Design review of a minibinder against RimP

The target is ribosome maturation factor RimP from a Thermoleophilia bacterium, possibly a single domain of it. RimP proteins help assemble the small ribosomal subunit.

Target sequence: MARHFDRERELHGRIAAALAPALPAIEVLEVELNDPQEKVTVFIDSPDGIGLEDCEAVTHAIRDTCPDFELEVSSPGIERPLRAPDHFREVIGEKVRMRQEGRHRASVVVVEAVDETSGVTVRPEGGESRVVPFEELVRCRLVVEDPFAAAAARKGGRA

The site is an exposed strand edge, running from target Glu70 to Ser74, and the helix beside it. The strand offers backbone hydrogen bonds and the acidic side chains of Glu70 and Glu72. The helix presents Leu52, Cys55, Glu56, Thr59, His60 and Arg63.

The starting design is a 64-residue minibinder: GYVRYVDRGNLYMMFDEAKQLFTVIRKSTGKEVSFPAKSFEDGVRTLLRNLELLGFSEEDLKKR

Folding the sequences together gives this model.
């Protein structure tokens, strides 16, 4: 809940601090903490892209930050995690998959605007725009549509 | 492409989507096995189903 996300945010900061001296080109996009499973998942990116050697280097650099936990380090692939205002500014007009505090399921919404103070304005399919404060975001990732699949769907609803 | 690297127990487990390849390494001996997989989860399922055949044990999976 809210305390869990505070602990994730604190761990994110500690992991980012541990990486900065050794691997300054690597950005920590998101940290997921699963206390019941004793597991930490870290999503990373860099301007040159991420390979397995990068993930291995990050794992060794942050191992001591979460010593008793299973540690998973991965590239974002197509589904880049979005958390900070700058991340959302880059995807205005795009679809994202968003999970909010107090909701049972993630939803697909279009990002309409970003305000550092009030949050991100989104519009669900068939619904009205709403503002989601950043502190209510559990997870949010860019949805990347296959342009050929989108073109096929437009042609008549047959795949 | 998408990559994932997991440090669990006595194993490193990794997946490279571009290669469609899952690799598992026993930390204590350096034993390394690779095989085709559709996803990291598919690789883990294959590993667990064939653990002894691939030369690993449930002991390798236990957390510290």
């Amino acid at each position: 809940m809210a305390r869990h996300f505070d602990r994730e945010r604190e761990l994110h900061g500690r992991i980012a601090a541990a990486l900065a001296p050794a691997l300054p080109a690597i950005e920590v996009l998101e940290v997921e903490l699963n206390d019941p499973q004793e597991k930490v998942t870290v999503f990373i990116d860099s301007p040159d892209g991420i390979g397995l050697e990068d993930c291995e280097a990050v794992t060794h650099a942050i191992r001591d930050t979460c010593p008793d936990f299973e540690l998973e380090v991965s590239s974002p692939g197509i589904e880049r995690p979005l958390r900070a205002p700058d991340h959302f500014r880059e995807v205005i007009g795009e679809k994202v998959r968003m999970r909010q505090e107090g909701r049972h399921r993630a939803s697909v919404v279009v990002v309409e605007a970003v305000d550092e103070t009030s949050g991100v304005t989104v519009r669900p399919e068939g619904g009205e725009s709403r503002v989601v404060p950043f502190e209510e975001l559990v997870r949010c990732r860019l949805v990347v549509e296959d342009p050929f699949a989108a073109a096929a769907a437009r042609k008549g609803g047959r795949a | 492409g998408y990559v994932r690297y997991v440090d669990r127990g006595n194993l490193y487990m990794m997946f490279d989507e571009a290669k469609q390849l899952f690799t598992v390494i026993r930390k204590s001996t350096g034993k390394e096995v690779s095989f085709p997989a559709k996803s990291f989860e598919d690789g883990v399922r294959t590993l667990l189903r064939n653990l002894e055949l691939l030369g690993f044990s449930e002991e390798d999976l236990k957390k510290r």

Its first strand pairs with the target's edge, with binder Val3, Tyr5 and Asp7 making backbone hydrogen bonds to target Ser75, Val73 and Leu71, respectively. Its second strand rests against the target helix. All structures and binding outcomes here are computed predictions, not measurements.

The first trial applies R8V/M14F/F15W to the starting design. All told, this variant is predicted to bind much more weakly. Beforehand, binder Arg8 forms a salt bridge with target Glu70, while binder Met14 rests on target Leu52 and binder Phe15 grazes it. The variant cannot be placed reliably on the target, so its contacts are unknown. The lost charge pair and the added bulk are both plausible causes, and the starting design remains the current lead.

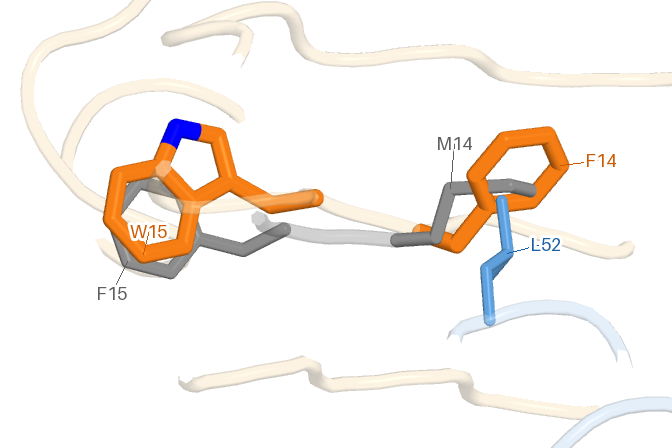
M14F and F15W near target Leu52, with old side chains in gray, new ones in orange and the target's residues in blue. The close-ups each come from a single predicted structure, whose polar contacts are dashed; some don't hold up in repeat predictions, and the text doesn't count them.

The next trial, Y2F, looks like an improvement in predicted binding. Binder Tyr2, in the loop before the first strand, lies against target Gly77. Phenylalanine keeps that contact and also reaches target Ser74 and Ser75, suggesting that the ring settles more closely without its hydroxyl. Binder Arg4 gains a hydrogen bond to target Ser74, and binder Glu41 meets target Val144. Y2F is carried forward.

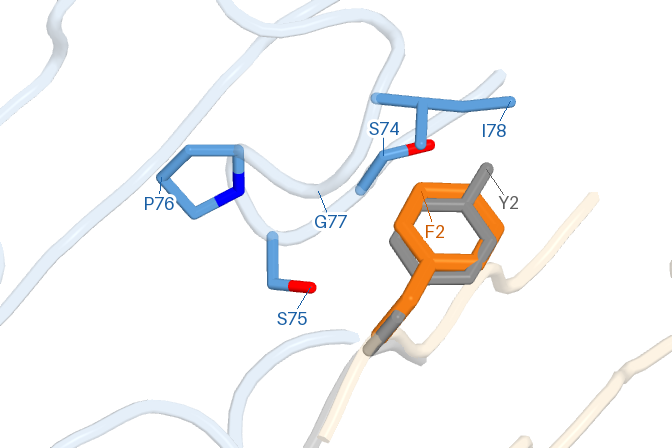
Y2F beside target Ser74, Ser75 and Gly77, with the old binder laid onto the new pose.

Versus the current lead, A18E is predicted to bind about equally well. Neither alanine nor glutamate makes a lasting target contact from this binder loop, which probably explains why the added charge matters so little. The substitution is not kept.

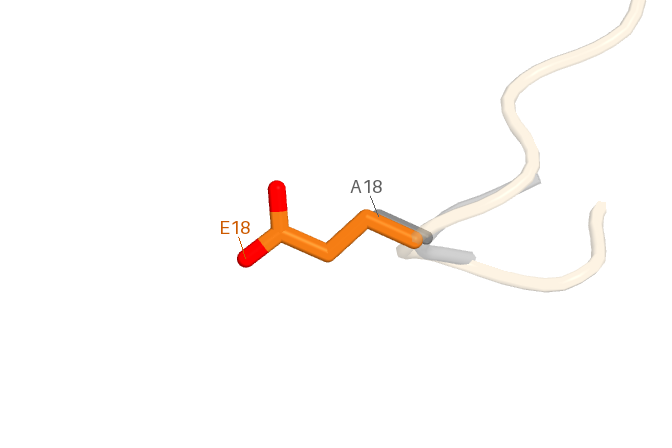
A18E, with no target residue close enough to be drawn.

In this binder, F15Y leaves computed binding essentially unchanged. Either ring, on the second strand, only brushes target Leu52, so the hydroxyl appears to add nothing. A salt bridge between binder Glu58 and target Lys155 disappears without evident cost. The current lead keeps Phe15.

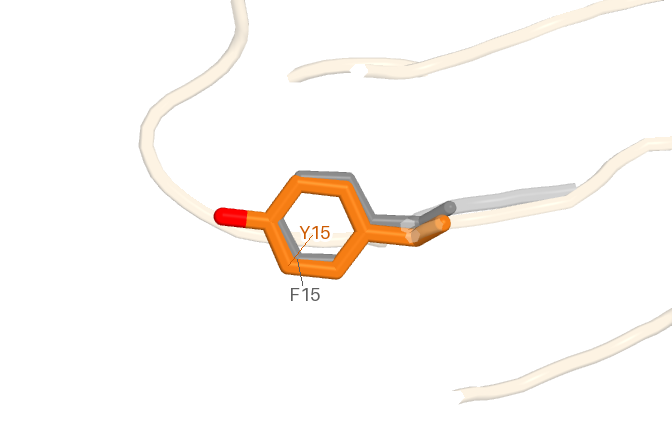
F15Y, with no target residue near enough to appear.

If the binder takes F2R/Y5F/G43A, its complex with the target is expected to form more readily. Binder Arg2 still lies against target Gly77, but replaces the ring's other packing with a salt bridge to target Glu72 and a hydrogen bond to Ser74. Binder Phe5 sits on target Cys55, Glu56 and Thr59 just as tyrosine does, and position 43, in the binder's first helix, stays out of contact.

Nearby, the backbone of binder Val3 gains a hydrogen bond to target Ser74, while binder Arg4 leaves that serine and comes near the like charge of target Lys39. The new polar contacts at position 2 are an attractive explanation, but this trial cannot assign the credit. All three substitutions enter the current lead.

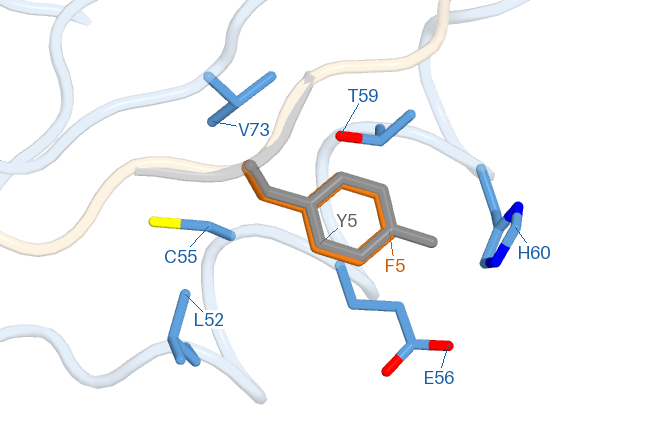
Y5F among target Cys55, Glu56, Thr59 and Val73.

With Y12F/E17Y/V44I, predicted affinity falls sharply. Binder Tyr12, on the second strand, leans on target His60, whereas phenylalanine meets target Glu56 instead. Binder Tyr17 skims target Glu94 from a loop position that previously makes no steady contact. In the binder helix, Ile44 keeps valine's contact with target Phe148 but loses Pro147.

Although binder Phe5 gains target Leu52, binder Arg2 loses its bonds to target Glu72 and Ser74, and binder Arg4 stops packing against that glutamate. This disturbance along the paired strand may account for the fall, though it cannot be traced to one substitution. None is kept.

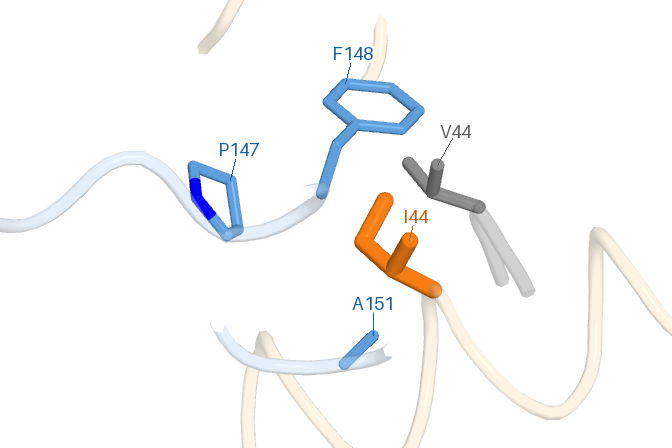
V44I near target Pro147, Phe148 and Ala151.

All told, the D7E variant binds far more weakly in the prediction and is set aside. Binder Asp7 forms a salt bridge with target Arg63 and a backbone hydrogen bond with target Leu71. Glutamate keeps both, so the contacts do not explain the result. One possibility is that its extra methylene makes the same charge pair harder to form without strain.

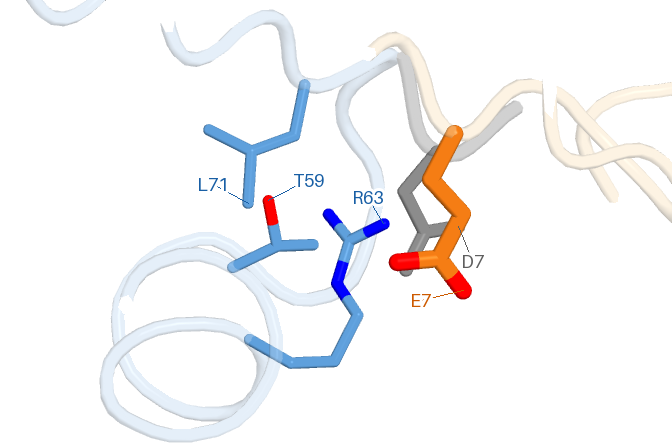
D7E beside target Thr59, Arg63 and Leu71.

The R2K mutant looks like a step backward for modelled binding. Binder Lys2 lies against target Gly77 and Ile78 but lacks arginine's bonds to target Glu72 and Ser74. Binder Val3 also loses its hydrogen bond to that serine, and the packing of binder Arg4 shifts from target Glu72 to Ser74. Positive charge alone seems insufficient here, perhaps because arginine's broad guanidinium group can engage the acid and the serine together. Arg2 stays in the current lead.

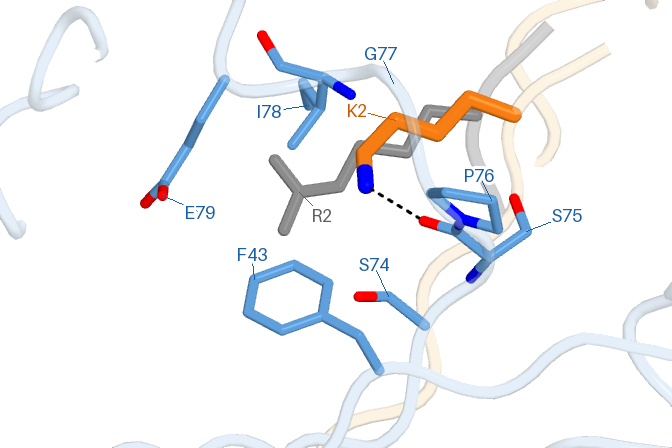
R2K near target Ser74, Gly77 and Ile78.

Versus the current lead, F5Y/D7E/K63R is predicted to bind much worse. Binder positions 5 and 7 keep their contacts. Near the binder's C-terminus, the new arginine retains lysine's hydrogen bonds to the backbone of target Gln37 and Glu38 and adds salt bridges to target Glu38 and Glu70. Binder Arg4 loses its packing against target Glu72. Since D7E is very costly alone, it could account for the result, and the added salt bridges do not rescue it. The set is dropped.

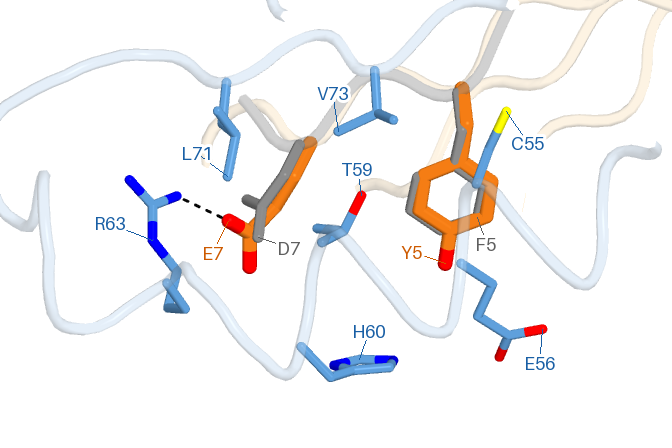
F5Y and D7E with target Cys55, Glu56, Thr59, Arg63 and Leu71.

In this binder, R8M greatly reduces predicted binding. Binder Arg8, on the first strand, touches target Glu70 and Phe148 and forms a salt bridge with the glutamate. Methionine is long enough to reach target Glu70 but has no charge to pair with it, and the contact with target Phe148 goes too. Packing alone appears to be a poor replacement, so arginine is retained.

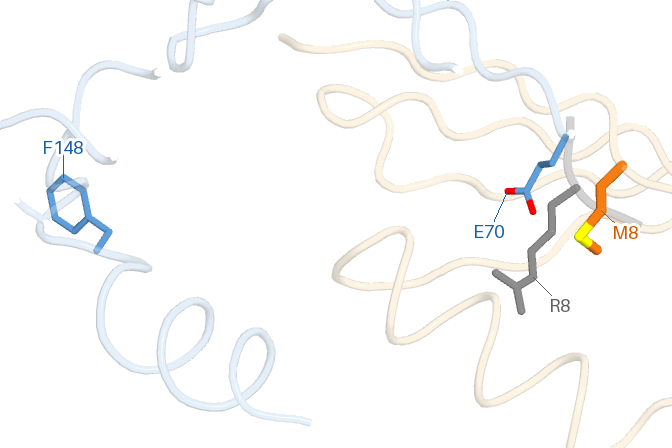
R8M beside target Glu70 and Phe148.

If the binder undergoes F5L, the complex is expected to form less readily. Like phenylalanine, leucine contacts target Cys55, Glu56 and Thr59 and keeps the backbone bond to Val73. Binder Asp7 gains target Thr59, while binder Arg4 no longer packs against target Glu72. The unchanged partners at position 5 offer no clear explanation, though a flat ring may cover this helix face better than a smaller, branched chain. The current lead keeps Phe5.

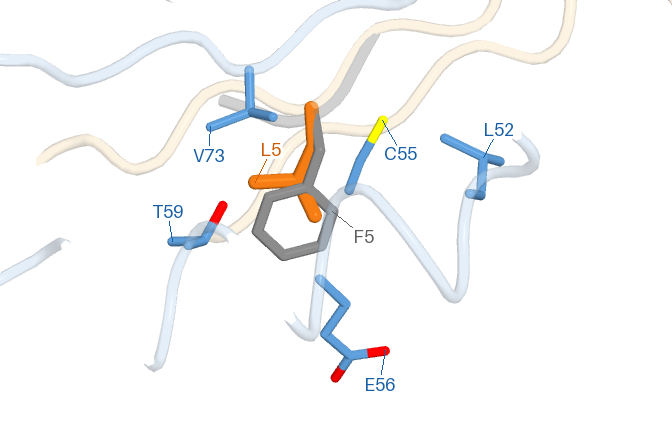
F5L among target Leu52, Cys55, Glu56, Thr59 and Val73.

With R8E, the computed affinity for the target falls. Binder Glu8 still touches target Glu70, but neighboring negative charges now replace the salt bridge. Binder Arg4 loses its packing against target Glu72, and binder Lys63 its hydrogen bond to the backbone of target Glu38. Loss of the salt bridge fits both this result and R8M, although the contacts do not explain why reversing the charge costs less than removing it. R8E is not kept.

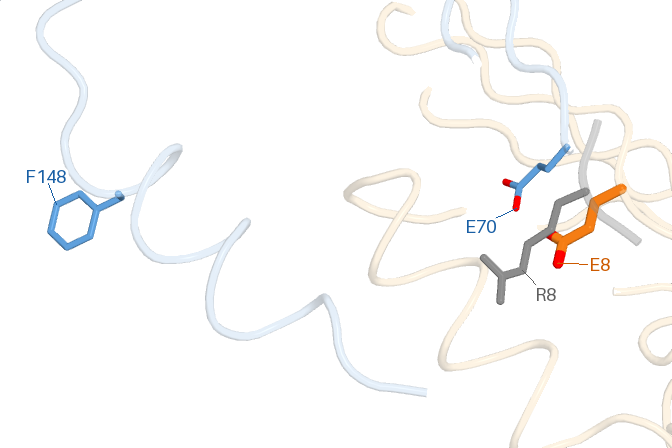
R8E beside target Glu70 and Phe148.

All told, the D7F variant is predicted to bind far more weakly, and it is discarded. It has no dependable modelled position on the target. A bulky, neutral ring cannot reproduce aspartate's salt bridge with target Arg63. Taken with D7E, this suggests that binder position 7 needs both a negative charge and a short side chain.

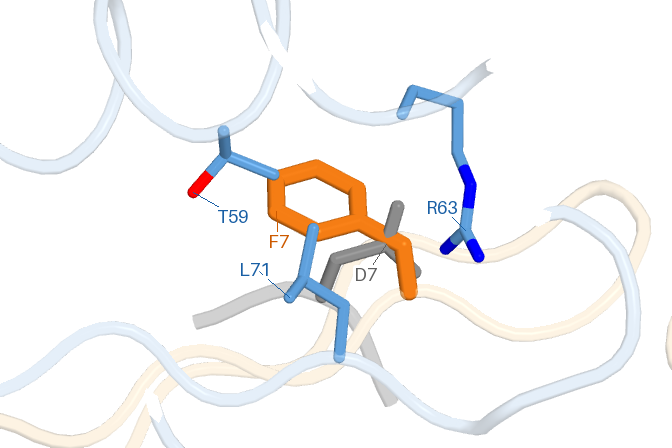
D7F near target Thr59, Arg63 and Leu71.

The D16N mutant looks like a setback in the prediction. Aspartate and asparagine alike only graze target Leu52 from the binder's second strand, and binder Arg2 even gains a hydrogen bond to the backbone of target Ser75. These contacts leave the loss unexplained. The current lead retains Asp16.

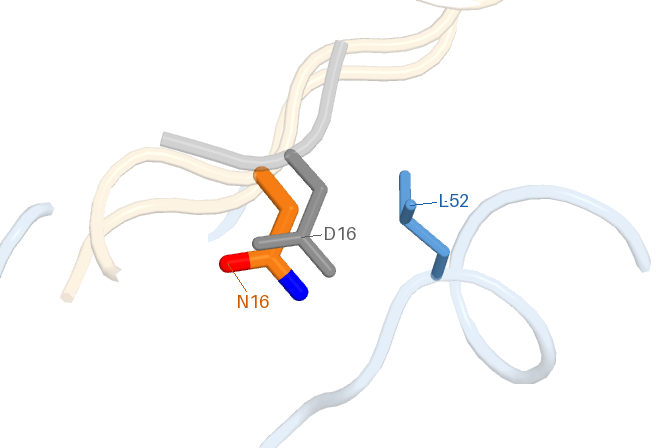
D16N near target Leu52.

Versus the current lead, L48R is predicted to bind better. Leu48, in the binder's first helix, rests against target Phe148, whereas arginine has no persistent target contact. No new interaction explains the gain. A charged side chain may suit an exposed helix position, or complement the acidic site from a distance, but both ideas are conjecture. L48R is carried forward.

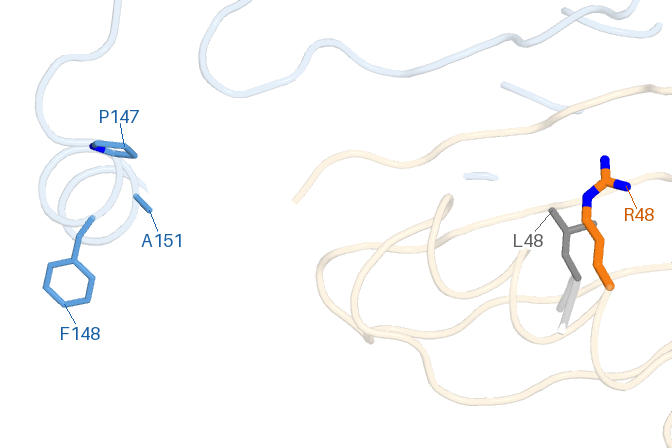
L48R with target Pro147, Phe148 and Ala151.

In this binder, V6W/V44L/K63R strongly reduces modelled binding. Binder Val6 lies against target Glu70 and Glu72. Tryptophan keeps both, reaches target Lys39 and donates a hydrogen bond to Glu70. Binder position 44 has no steady contact before or after. At binder position 63, arginine keeps lysine's links to target Gln37 and Glu70 and adds Glu38.

However, binder Arg2 loses its salt bridge to target Glu72. The large indole may crowd that part of the strand, but neither V6W nor K63R is tested alone, so the cause is uncertain. The current lead is unchanged.

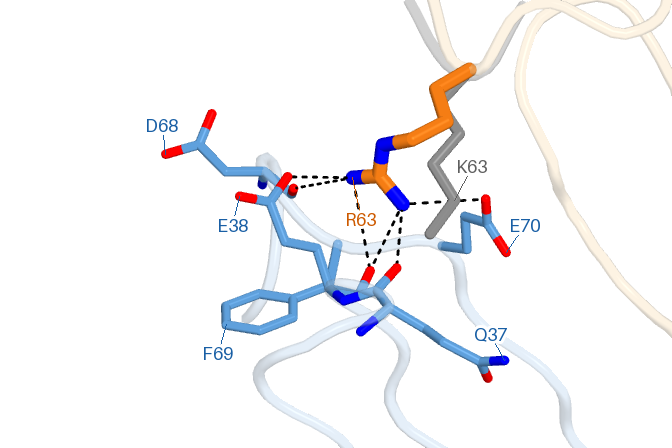
Binder substitution K63R near target Gln37, Glu38 and Glu70.

If the binder takes M14A, the complex is expected to form about as readily. Alanine still contacts target Leu52 from the second strand, which suggests that most of methionine's length is dispensable here. The substitution is not adopted.

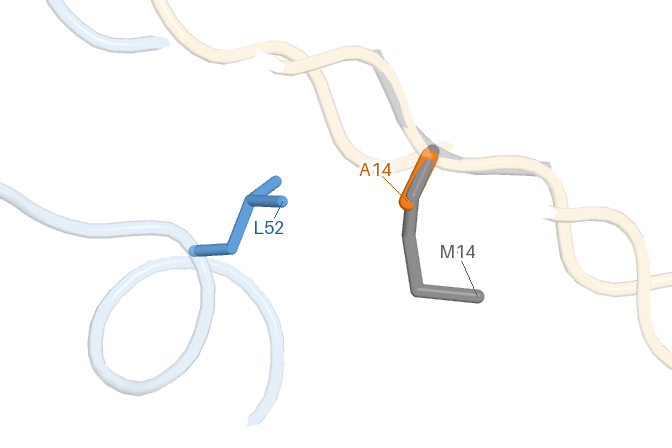
M14A beside target Leu52.

The best design overall carries Y2R/Y5F/G43A/L48R relative to the start. It is predicted to bind far better than the starting design, and its interface is modelled with confidence.

Final sequence: GRVRFVDRGNLYMMFDEAKQLFTVIRKSTGKEVSFPAKSFEDAVRTLRRNLELLGFSEEDLKKR

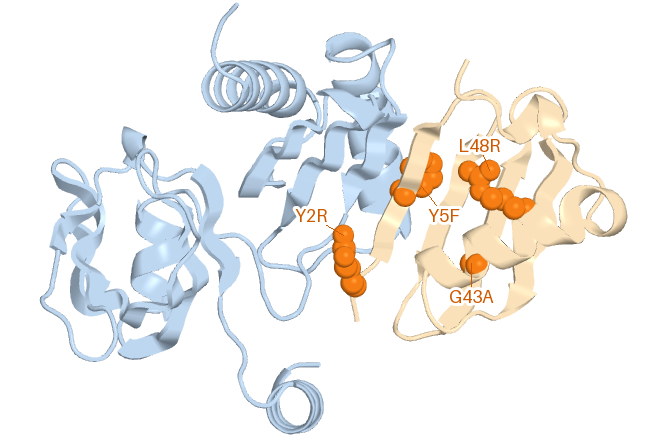
The final complex, with the target in pale blue, the binder in pale orange and the side chains that differ from the start as orange spheres.

For this target, the predictions favor a binder strand that pairs with the exposed edge through the backbone at positions 3, 5 and 7, with side chains matched to the surrounding charges. They favor arginine over lysine at binder position 2, reaching target Glu72 and Ser74, a short aspartate at position 7 against target Arg63, and arginine at position 8 against target Glu70. At position 5, an aromatic ring fares better than leucine on the target helix. Binder Val3, Arg4, Val6, Tyr12, Lys63 and Arg64 also line the interface, though none is tested alone. Away from the main contacts, arginine is preferred at binder position 48 and aspartate at 16, while positions 14, 15 and 18 tolerate the single substitutions tried.

The predictions argue against lengthening or neutralizing binder Asp7, removing the positive charge at position 8, and combinations that pull binder Arg2 away from target Glu72. They also give no reason to pursue extra contacts for their own sake, since variants with added salt bridges can still fare much worse.